Biochemist: The target is a DUF2789 domain-containing protein, or possibly one domain of it: MDTSKHTFSTLFQQLGLAADSDSIEDFIVRYSPLPSEVALQDAPFWSDSQAQFLEEGLEDDSDWAEIIDELDARMRH

The starting binder is an antibody Fv: VH: QVQLQESGAGLVKPSETLSLTCGVAGGSDSNDAFSWIRQPPGKGLEWIGEIFASGVAYYNPSLKSRVTISVDTSKSQFSLKLSSVTAADTAVYYCARERKDDNLSILIEYWGQGTLVTVSS VL: DIQMTQSPSILSASVGDRVTITCRASQSVNKYKAWYQQKPGKAPTLVIYDTSNLQSGVPSRFSGTESGTEFTLTISSLQPDDFATYYCQQYRRNPFTFGQGTKLEIK

Modelled complex:
């Protein structure tokens, strides 16, 4: 079993999105800055299942919480 | 088939607010984005901003202080308000629908026919 | 803001000619580039998206290519219906800027 920490690549794979570095950067650039009043999981560009994964990842026992928080911070830029 | 139709006053006095509505036929989903673009007579195109069906909007920084885009999903409409207009705001105004691809909304795929708004005393 | 510099401003050509219109971005815009056609008194219509993809319903004589920060619309055999003004656009970064246009005139 791979014990590597979660990365943007593993997060985007889990979300079912293109997960190469260029695709991730283009996603972040396109939708930044996310308005401060909108929680990351409530953003308009997620499917219902993607939004649910993000919501649960923030409430879960920390495996995804750090990388989801990092994505959130990157998208507030 | 997606159809977009602009409506609103064609003449606006300086310092007042330009207000337009776009009707969207063919329905929408929550991921859809809609935009406003303008073209001064004889000149090029300027992207004003966009709004998602959810109500989240993004604006051209050059216009952000004066522009509001809003959506009424129950009427399948979105609107543009541009405050404190001057003659420089005279243009044909287009509403448009963007297309979502895998990771991104990517482009202005369908354009309305446009409506001329003249700012004059 | 990413500046889109389009050339030439006016291009005169005959039916059957191969014509090329060029757009240069002030910085990388990756694949997120489009070309629009606008006829007098009408709204623009999409021709090319994502640099080289042909929009549905557009004739195959239209094509798009790129090299670096420069990208090109080519019409391989100009037809009378191709008389129009053409605009490039980038949609990688807000604001999604357009070139100033190329008026293609048929001799």
């Amino acid at each position: 079993m791979d014990t590597s920490k979660h990365t943007f690549s593993t997060l985007f794979q889990q979300l079912g999105l293109a997960a190469d570095s260029d695709s991730i950067e283009d996603f972040i650039v396109r939708y930044s800055p996310l308005p401060s009043e909108v929680a990351l999981q409530d953003a308009p560009f997620w499917s219902d299942s993607q939004a649910q994964f993000l919501e649960e990842g923030l409430e879960d026992d920390s495996d995804w919480a750090e990388i989801i928080d990092e994505l959130d911070a990157r998208m507030r830029h | 088939q997606v159809q977009l139709q602009e409506s609103g006053a064609g003449l606006v006095k300086p310092s007042e607010t330009l207000s337009l509505t776009c009707g969207v036929a063919g329905g929408s989903d929550s991921n859809d984005a809609f935009s406003w673009i303008r073209q001064p007579p004889g000149k090029g195109l300027e992207w004003i901003g966009e709004i998602f069906a959810s109500g989240v909007a993004y604006y051209n920084p050059s216009l952000k202080s004066r522009v509001t885009i809003s959506v009424d999903t129950s009427k399948s409409q979105f609107s543009l308000k541009l405050s404190s207009v001057t003659a420089a705001d005279t243009a044909v105004y287009y509403c448009a629908r963007e297309r979502k691809d895998d990771n991104l909304s990517i482009l202005i795929e369908y354009w309305g026919q446009g409506t001329l708004v003249t700012v004059s005393s | 803001d990413i500046q889109m510099t389009q050339s030439p401003s006016i291009l005169s050509a005959s039916v059957g000619d191969r014509v090329t219109i060029t757009c240069r971005a002030s910085q990388s815009v990756n694949k997120y580039k489009a070309w629009y056609q606008q006829k007098p008194g009408k709204a623009p219509t999409l021709v090319i998206y994502d640099t080289s993809n042909l929009q549905s319903g557009v004739p195959s004589r239209f094509s798009g290519t790129e090299s670096g920060t420069e990208f090109t619309l080519t019409i391989s055999s100009l037809q009378p219906d191709d008389f129009a003004t053409y605009y490039c656009q980038q949609y990688r970064r807000n604001p999604f800027t357009f070139g100033q246009g190329t008026k293609l005139e048929i001799k």

Where do they meet?

Structural biologist: The Fv covers a target helix bearing Asp22, Asp26, Phe27, Val29, Arg30 and Tyr31, plus loops that include Leu17, Ala18, Pro44, Phe45 and Trp46. Binder residues are marked VH or VL and numbered sequentially along each chain, not by an antibody scheme. All structures and outcomes here are predictions, with no measured affinities behind them.

Biochemist: The first trial is VL Asn30Arg, in CDR-L1, where the asparagine hydrogen-bonds to target Asp26. What happens?

Structural biologist: It outperforms the start in silico and becomes the incumbent, the design that the next replacement builds on. The arginine lies against target Asp22 and Asp26 and forms salt bridges with both. A long, positive side chain probably suits these two acids, one helical turn apart.

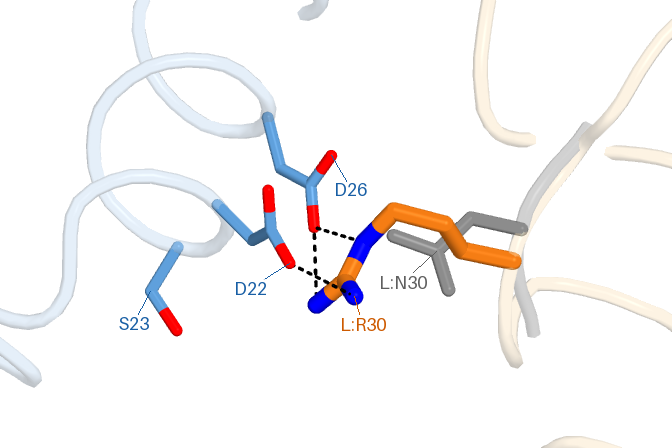
VL Asn30Arg, with the old side chain gray, the new one orange, and target Asp22, Ser23 and Asp26 blue. Each close-up shows one of several predicted models, with close polar atoms joined by dashes; only those that persist from model to model count as bonds in the text.

Biochemist: Nearby, VL Tyr32 rests against target Asp26 and hydrogen-bonds to it. What about VL Tyr32Arg?

Structural biologist: That underperforms the incumbent in silico. This arginine only grazes the aspartate, so its charge apparently cannot make up for a well-placed ring and hydrogen bond.

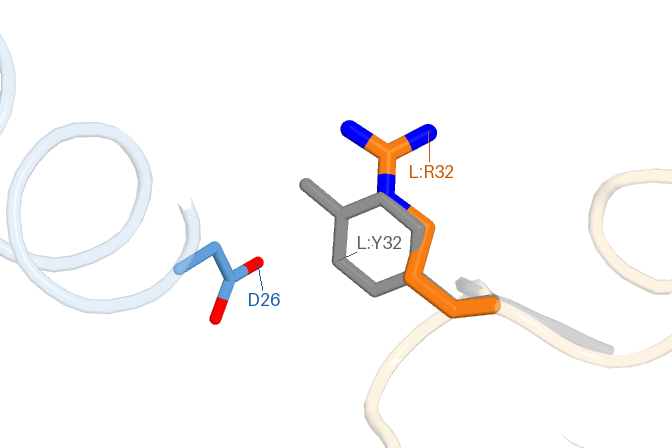
VL Tyr32Arg beside target Asp26.

Biochemist: In CDR-L3, VL Arg93 leans on target Val29. How does VL Arg93Leu fare?

Structural biologist: In silico, it underperforms. Leucine hardly reaches the valine, although VH Phe52 gains contact with target Tyr31. Pairing two hydrophobic residues sounds attractive, but arginine's longer chain probably spans this gap better.

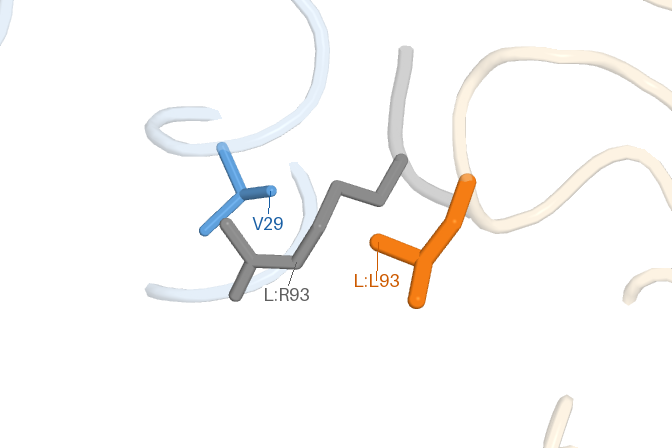
VL Arg93Leu beside target Val29.

Biochemist: Its neighbor VL Arg92 forms a salt bridge with target Asp26. What does VL Arg92Tyr do?

Structural biologist: The replacement underperforms in silico. Tyrosine hydrogen-bonds to target Asp26 and sits against both it and Val29, but those neutral contacts seem a poor exchange for positive charge near an acidic surface.

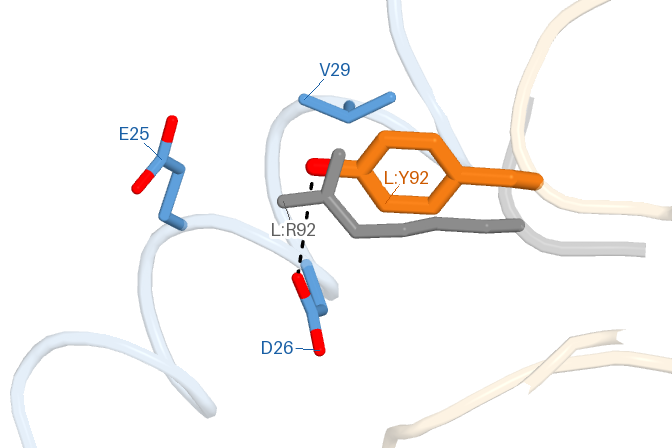
VL Arg92Tyr with target Glu25, Asp26 and Val29.

Biochemist: In CDR-H2, VH Ser54 just brushes target Pro44. And with VH Ser54Lys?

Structural biologist: This design outperforms the incumbent in silico and takes its place. Lysine settles against the proline, plausibly through its hydrocarbon stem. Elsewhere, VH Ser30 gains a hydrogen bond to target Asp48, while VH Asn31 contacts target Phe45 and bonds to its backbone, so the benefit may be partly indirect.

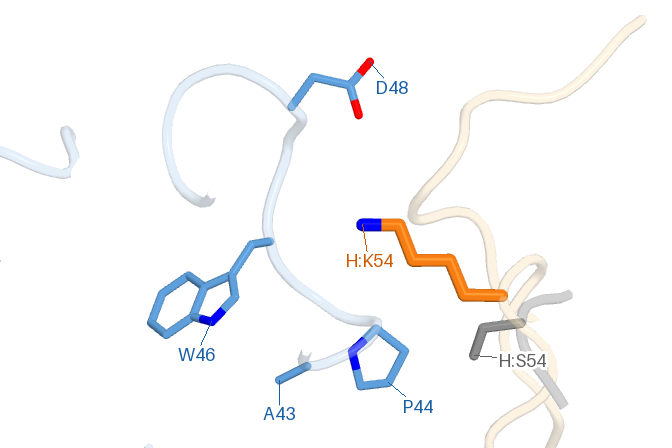
VH Ser54Lys with target Ala43, Pro44, Trp46 and Asp48.

Biochemist: Back at VL Arg30, which pairs with target Asp22 and Asp26, what comes of VL Arg30Gly?

Structural biologist: Glycine underperforms in silico, so arginine stays. With no side chain, the position has no stable contact with the target, which supports the idea that the salt bridges matter.

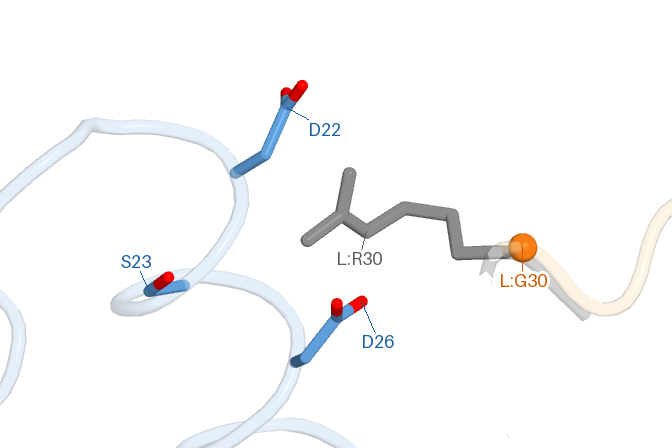
VL Arg30Gly with target Asp22, Ser23 and Asp26.

Biochemist: In CDR-H3, VH Ile106 has only a glancing contact with target Arg30. How does VH Ile106Tyr compare?

Structural biologist: It outperforms in silico, joining VL Arg30 and VH Lys54 in the incumbent. Tyrosine packs against target Phe45, and that aromatic pairing may be the reason. Hydrogen bonds shift too: VH Asn31 leaves target Phe45 for the backbone of Pro44 and Trp46, VH Lys100 takes up the Phe45 backbone, and VH Ser30 releases target Asp48.

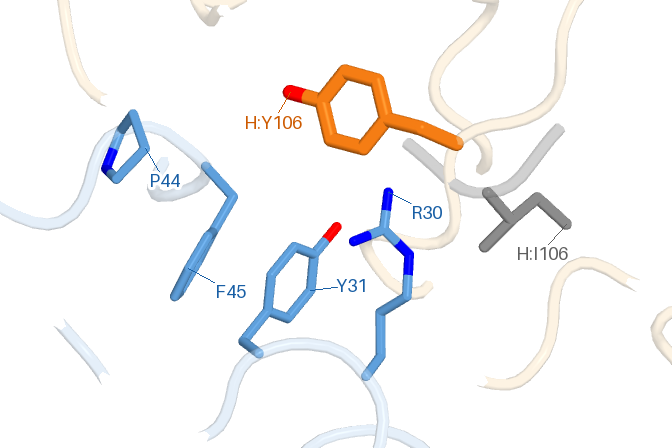
VH Ile106Tyr with target Arg30, Tyr31, Pro44 and Phe45.

Biochemist: VH Leu104 nestles among target Leu17, Phe27, Phe45 and Trp46, and its backbone hydrogen-bonds to target Tyr31. What about VH Leu104Ile?

Structural biologist: The isomer underperforms in silico. It keeps the backbone bond, but of those four hydrophobic partners only target Phe27 remains. VH Phe52 also loses target Tyr31, and VH Asn103 loses its bond to target Ala18. Branching next to the backbone probably gives isoleucine an awkward shape for this pocket.

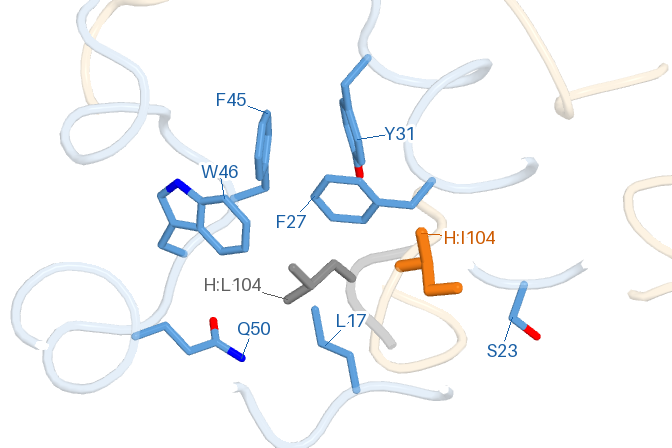
VH Leu104Ile among target Leu17, Phe27, Tyr31, Phe45 and Trp46.

Biochemist: VL Asn94, in CDR-L3, hydrogen-bonds to target Arg30. What follows from VL Asn94Trp?

Structural biologist: Against the incumbent, it underperforms in silico. Tryptophan lies against target Arg30 and Tyr31, but the hydrogen bond is gone. VH Phe52 loses target Tyr31, and VH Ser30 and Asn31 revert to their previous contacts. The bulky ring may sacrifice a useful polar contact while unsettling its neighbors.

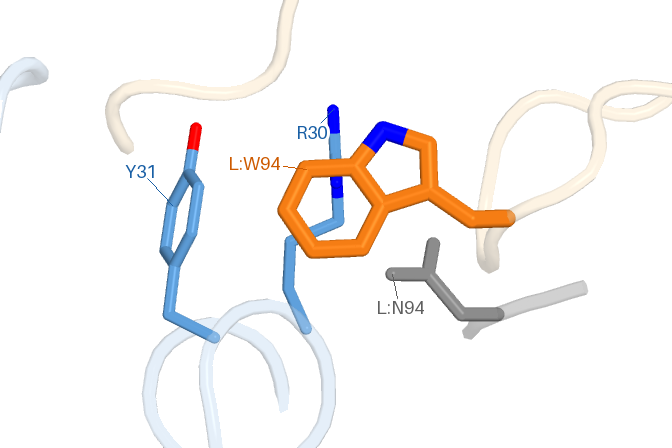
VL Asn94Trp beside target Arg30 and Tyr31.

Biochemist: VH Glu98, in CDR-H3, forms a salt bridge with target Arg30 in the starting design but only skims it in the incumbent. How does VH Glu98Arg do?

Structural biologist: It underperforms by a wide margin in silico. The new arginine finds no lasting target contact. VH Lys100 loses its bond to target Phae45, VL Arg92 comes off target Val29, and VH Ser30 and Asn31 rearrange their contacts. Reversing the charge near target Arg30 likely creates repulsion and may disturb the loop.

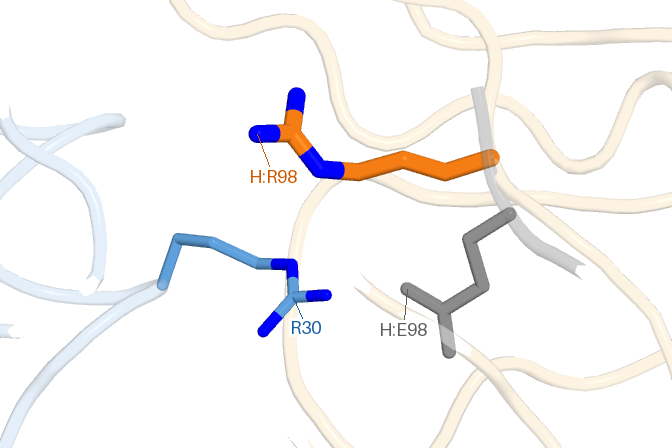
VH Glu98Arg near target Arg30.

Biochemist: In CDR-H1, VH Asn31 hydrogen-bonds to the backbone of target Pro44 and Trp46. What does VH Asn31Ser change?

Structural biologist: It roughly ties in silico, and the incumbent stays. Serine makes only faint contact with those residues, suggesting that the bonds, which shift between variants anyway, contribute little.

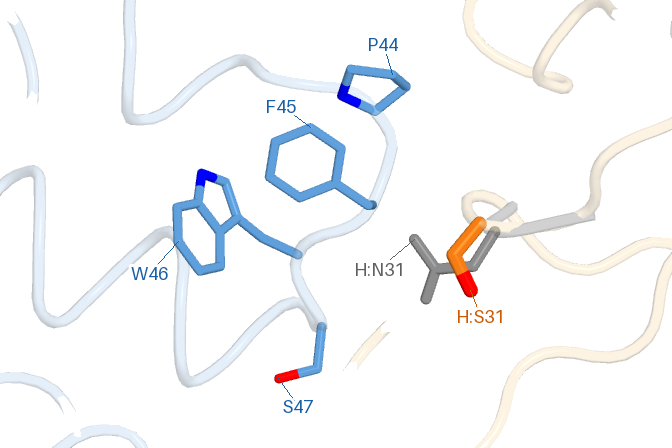
VH Asn31Ser with target Pro44, Phe45, Trp46 and Ser47.

Biochemist: VL Arg92 now rests on target Val29 as well as pairing with Asp26. What about VL Arg92Lys?

Structural biologist: The two run about level in silico, so arginine is retained. Lysine merely brushes target Asp26, Val29 and Arg30. Since it holds up where tyrosine does not, positive charge may matter more here than close packing.

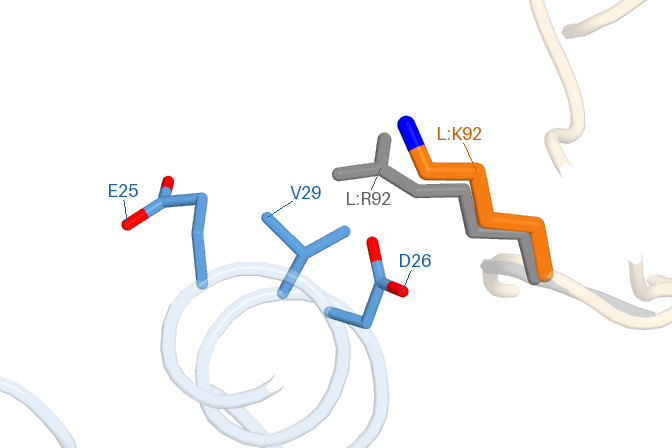
VL Arg92Lys with target Glu25, Asp26 and Val29.

Biochemist: And VH Leu104Asn, at the leucine surrounded by target Leu17, Phe27, Phe45 and Trp46?

Structural biologist: It performs much like the incumbent in silico and is not carried forward. Asparagine keeps the contact with target Leu17 and the bond to Tyr31, and adds hydrogen bonds to target Gln50 and the Phe45 backbone. These may offset the lost aromatic contacts, including that of VH Phe52 with target Tyr31. Asparagine also branches at the same carbon as leucine, unlike isoleucine, which fits the argument about shape.

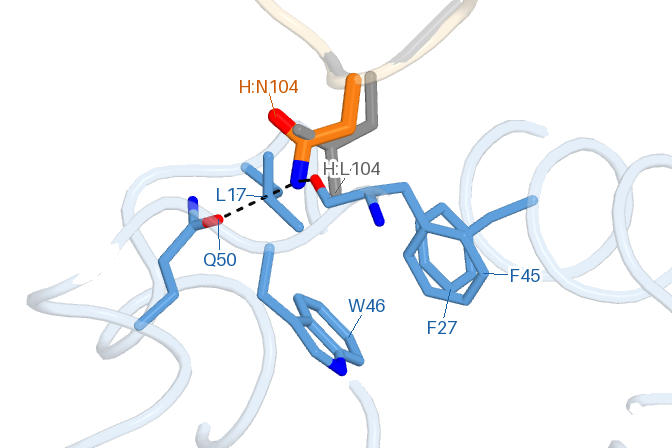
VH Leu104Asn among target Leu17, Phe27, Phe45, Trp46 and Gln50.

Biochemist: Next door, VH Asn103 hydrogen-bonds to the backbone of target Ala18. How does VH Asn103Glu fare?

Structural biologist: There is little difference in silico, so the incumbent stands. Glutamate preserves that bond and adds packing against target Leu17 and Ala18. The contacts don't explain why this brings no gain.

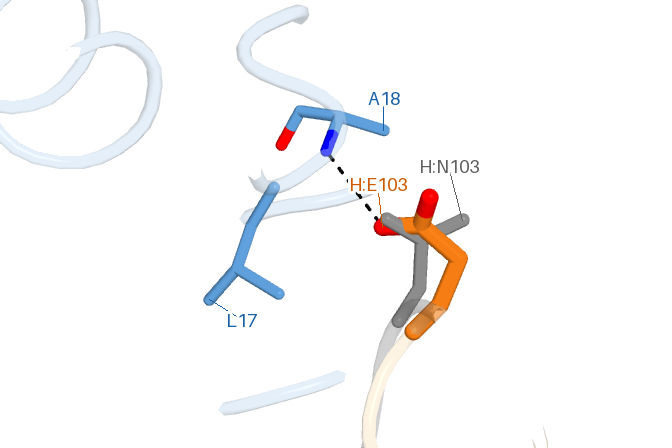
VH Asn103Glu beside target Leu17 and Ala18.

Biochemist: VL Tyr91, in CDR-L3, makes marginal contact with target Arg30. What happens with VL Tyr91Ile?

Structural biologist: It comes out about even in silico, and tyrosine stays. Isoleucine likewise scarcely meets that arginine, so this position seems peripheral.

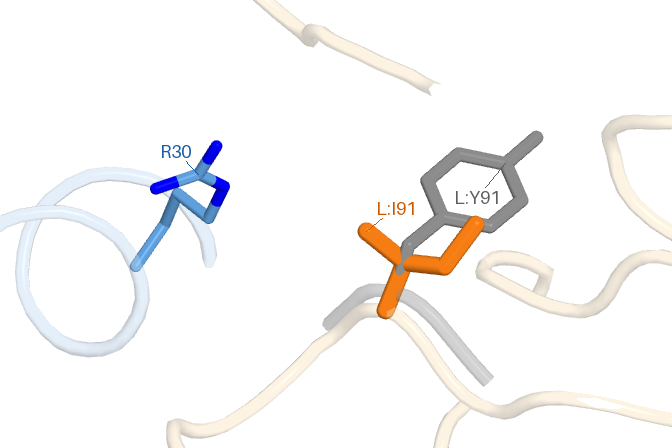
VL Tyr91Ile near target Arg30.

Biochemist: Which design is best overall?

Structural biologist: VL Asn30Arg + VH Ser54Lys + VH Ile106Tyr, which far outperforms the start in silico and has a confidently predicted interface. Its sequence is: VH: QVQLQESGAGLVKPSETLSLTCGVAGGSDSNDAFSWIRQPPGKGLEWIGEIFAKGVAYYNPSLKSRVTISVDTSKSQFSLKLSSVTAADTAVYYCARERKDDNLSYLIEYWGQGTLVTVSS VL: DIQMTQSPSILSASVGDRVTITCRASQSVRKYKAWYQQKPGKAPTLVIYDTSNLQSGVPSRFSGTESGTEFTLTISSLQPDDFATYYCQQYRRNPFTFGQGTKLEIK

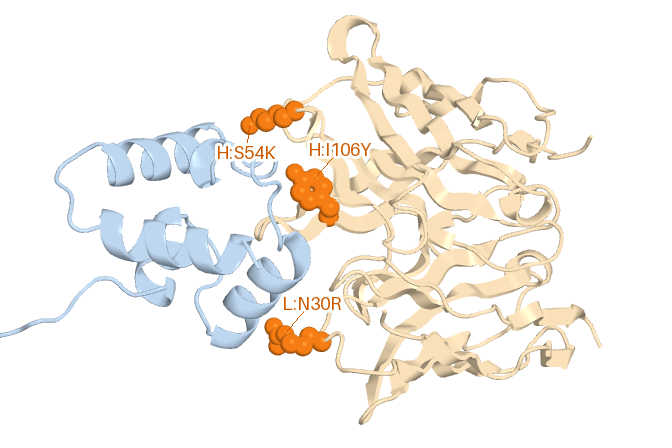
The final complex, with the target pale blue, the binder pale orange, and side chains that differ from the start as orange spheres.

Biochemist: So what does this target want from a binder?

Structural biologist: The predictions favor positive charge facing target Asp22 and Asp26: arginine at VL 30 and arginine or lysine at VL 92, supported by VL Tyr32. Target Val29 suits the long side chain of VL Arg93. Around target Arg30 they favor acidic and polar residues, VH Glu98 and VL Asn94. VH Glu50 also forms a salt bridge with that arginine and VL Phe96 lies against it, though neither is varied here.

On the target's loop, the models prefer lysine at VH 54 against Pro44 and tyrosine at VH 106 against Phe45. VH Phe52, Val56 and Tyr58, also unvaried, cover the surface around target Tyr31, Pro35 and Pro44. At VH 104, the pocket accepts leucine for packing or asparagine for hydrogen bonding.

Above all, the predictions argue against arginine at VH 98. They also disfavor isoleucine at VH 104, tryptophan at VL 94, arginine at VL 32, and losing the long, basic side chains at VL 30, 92 and 93.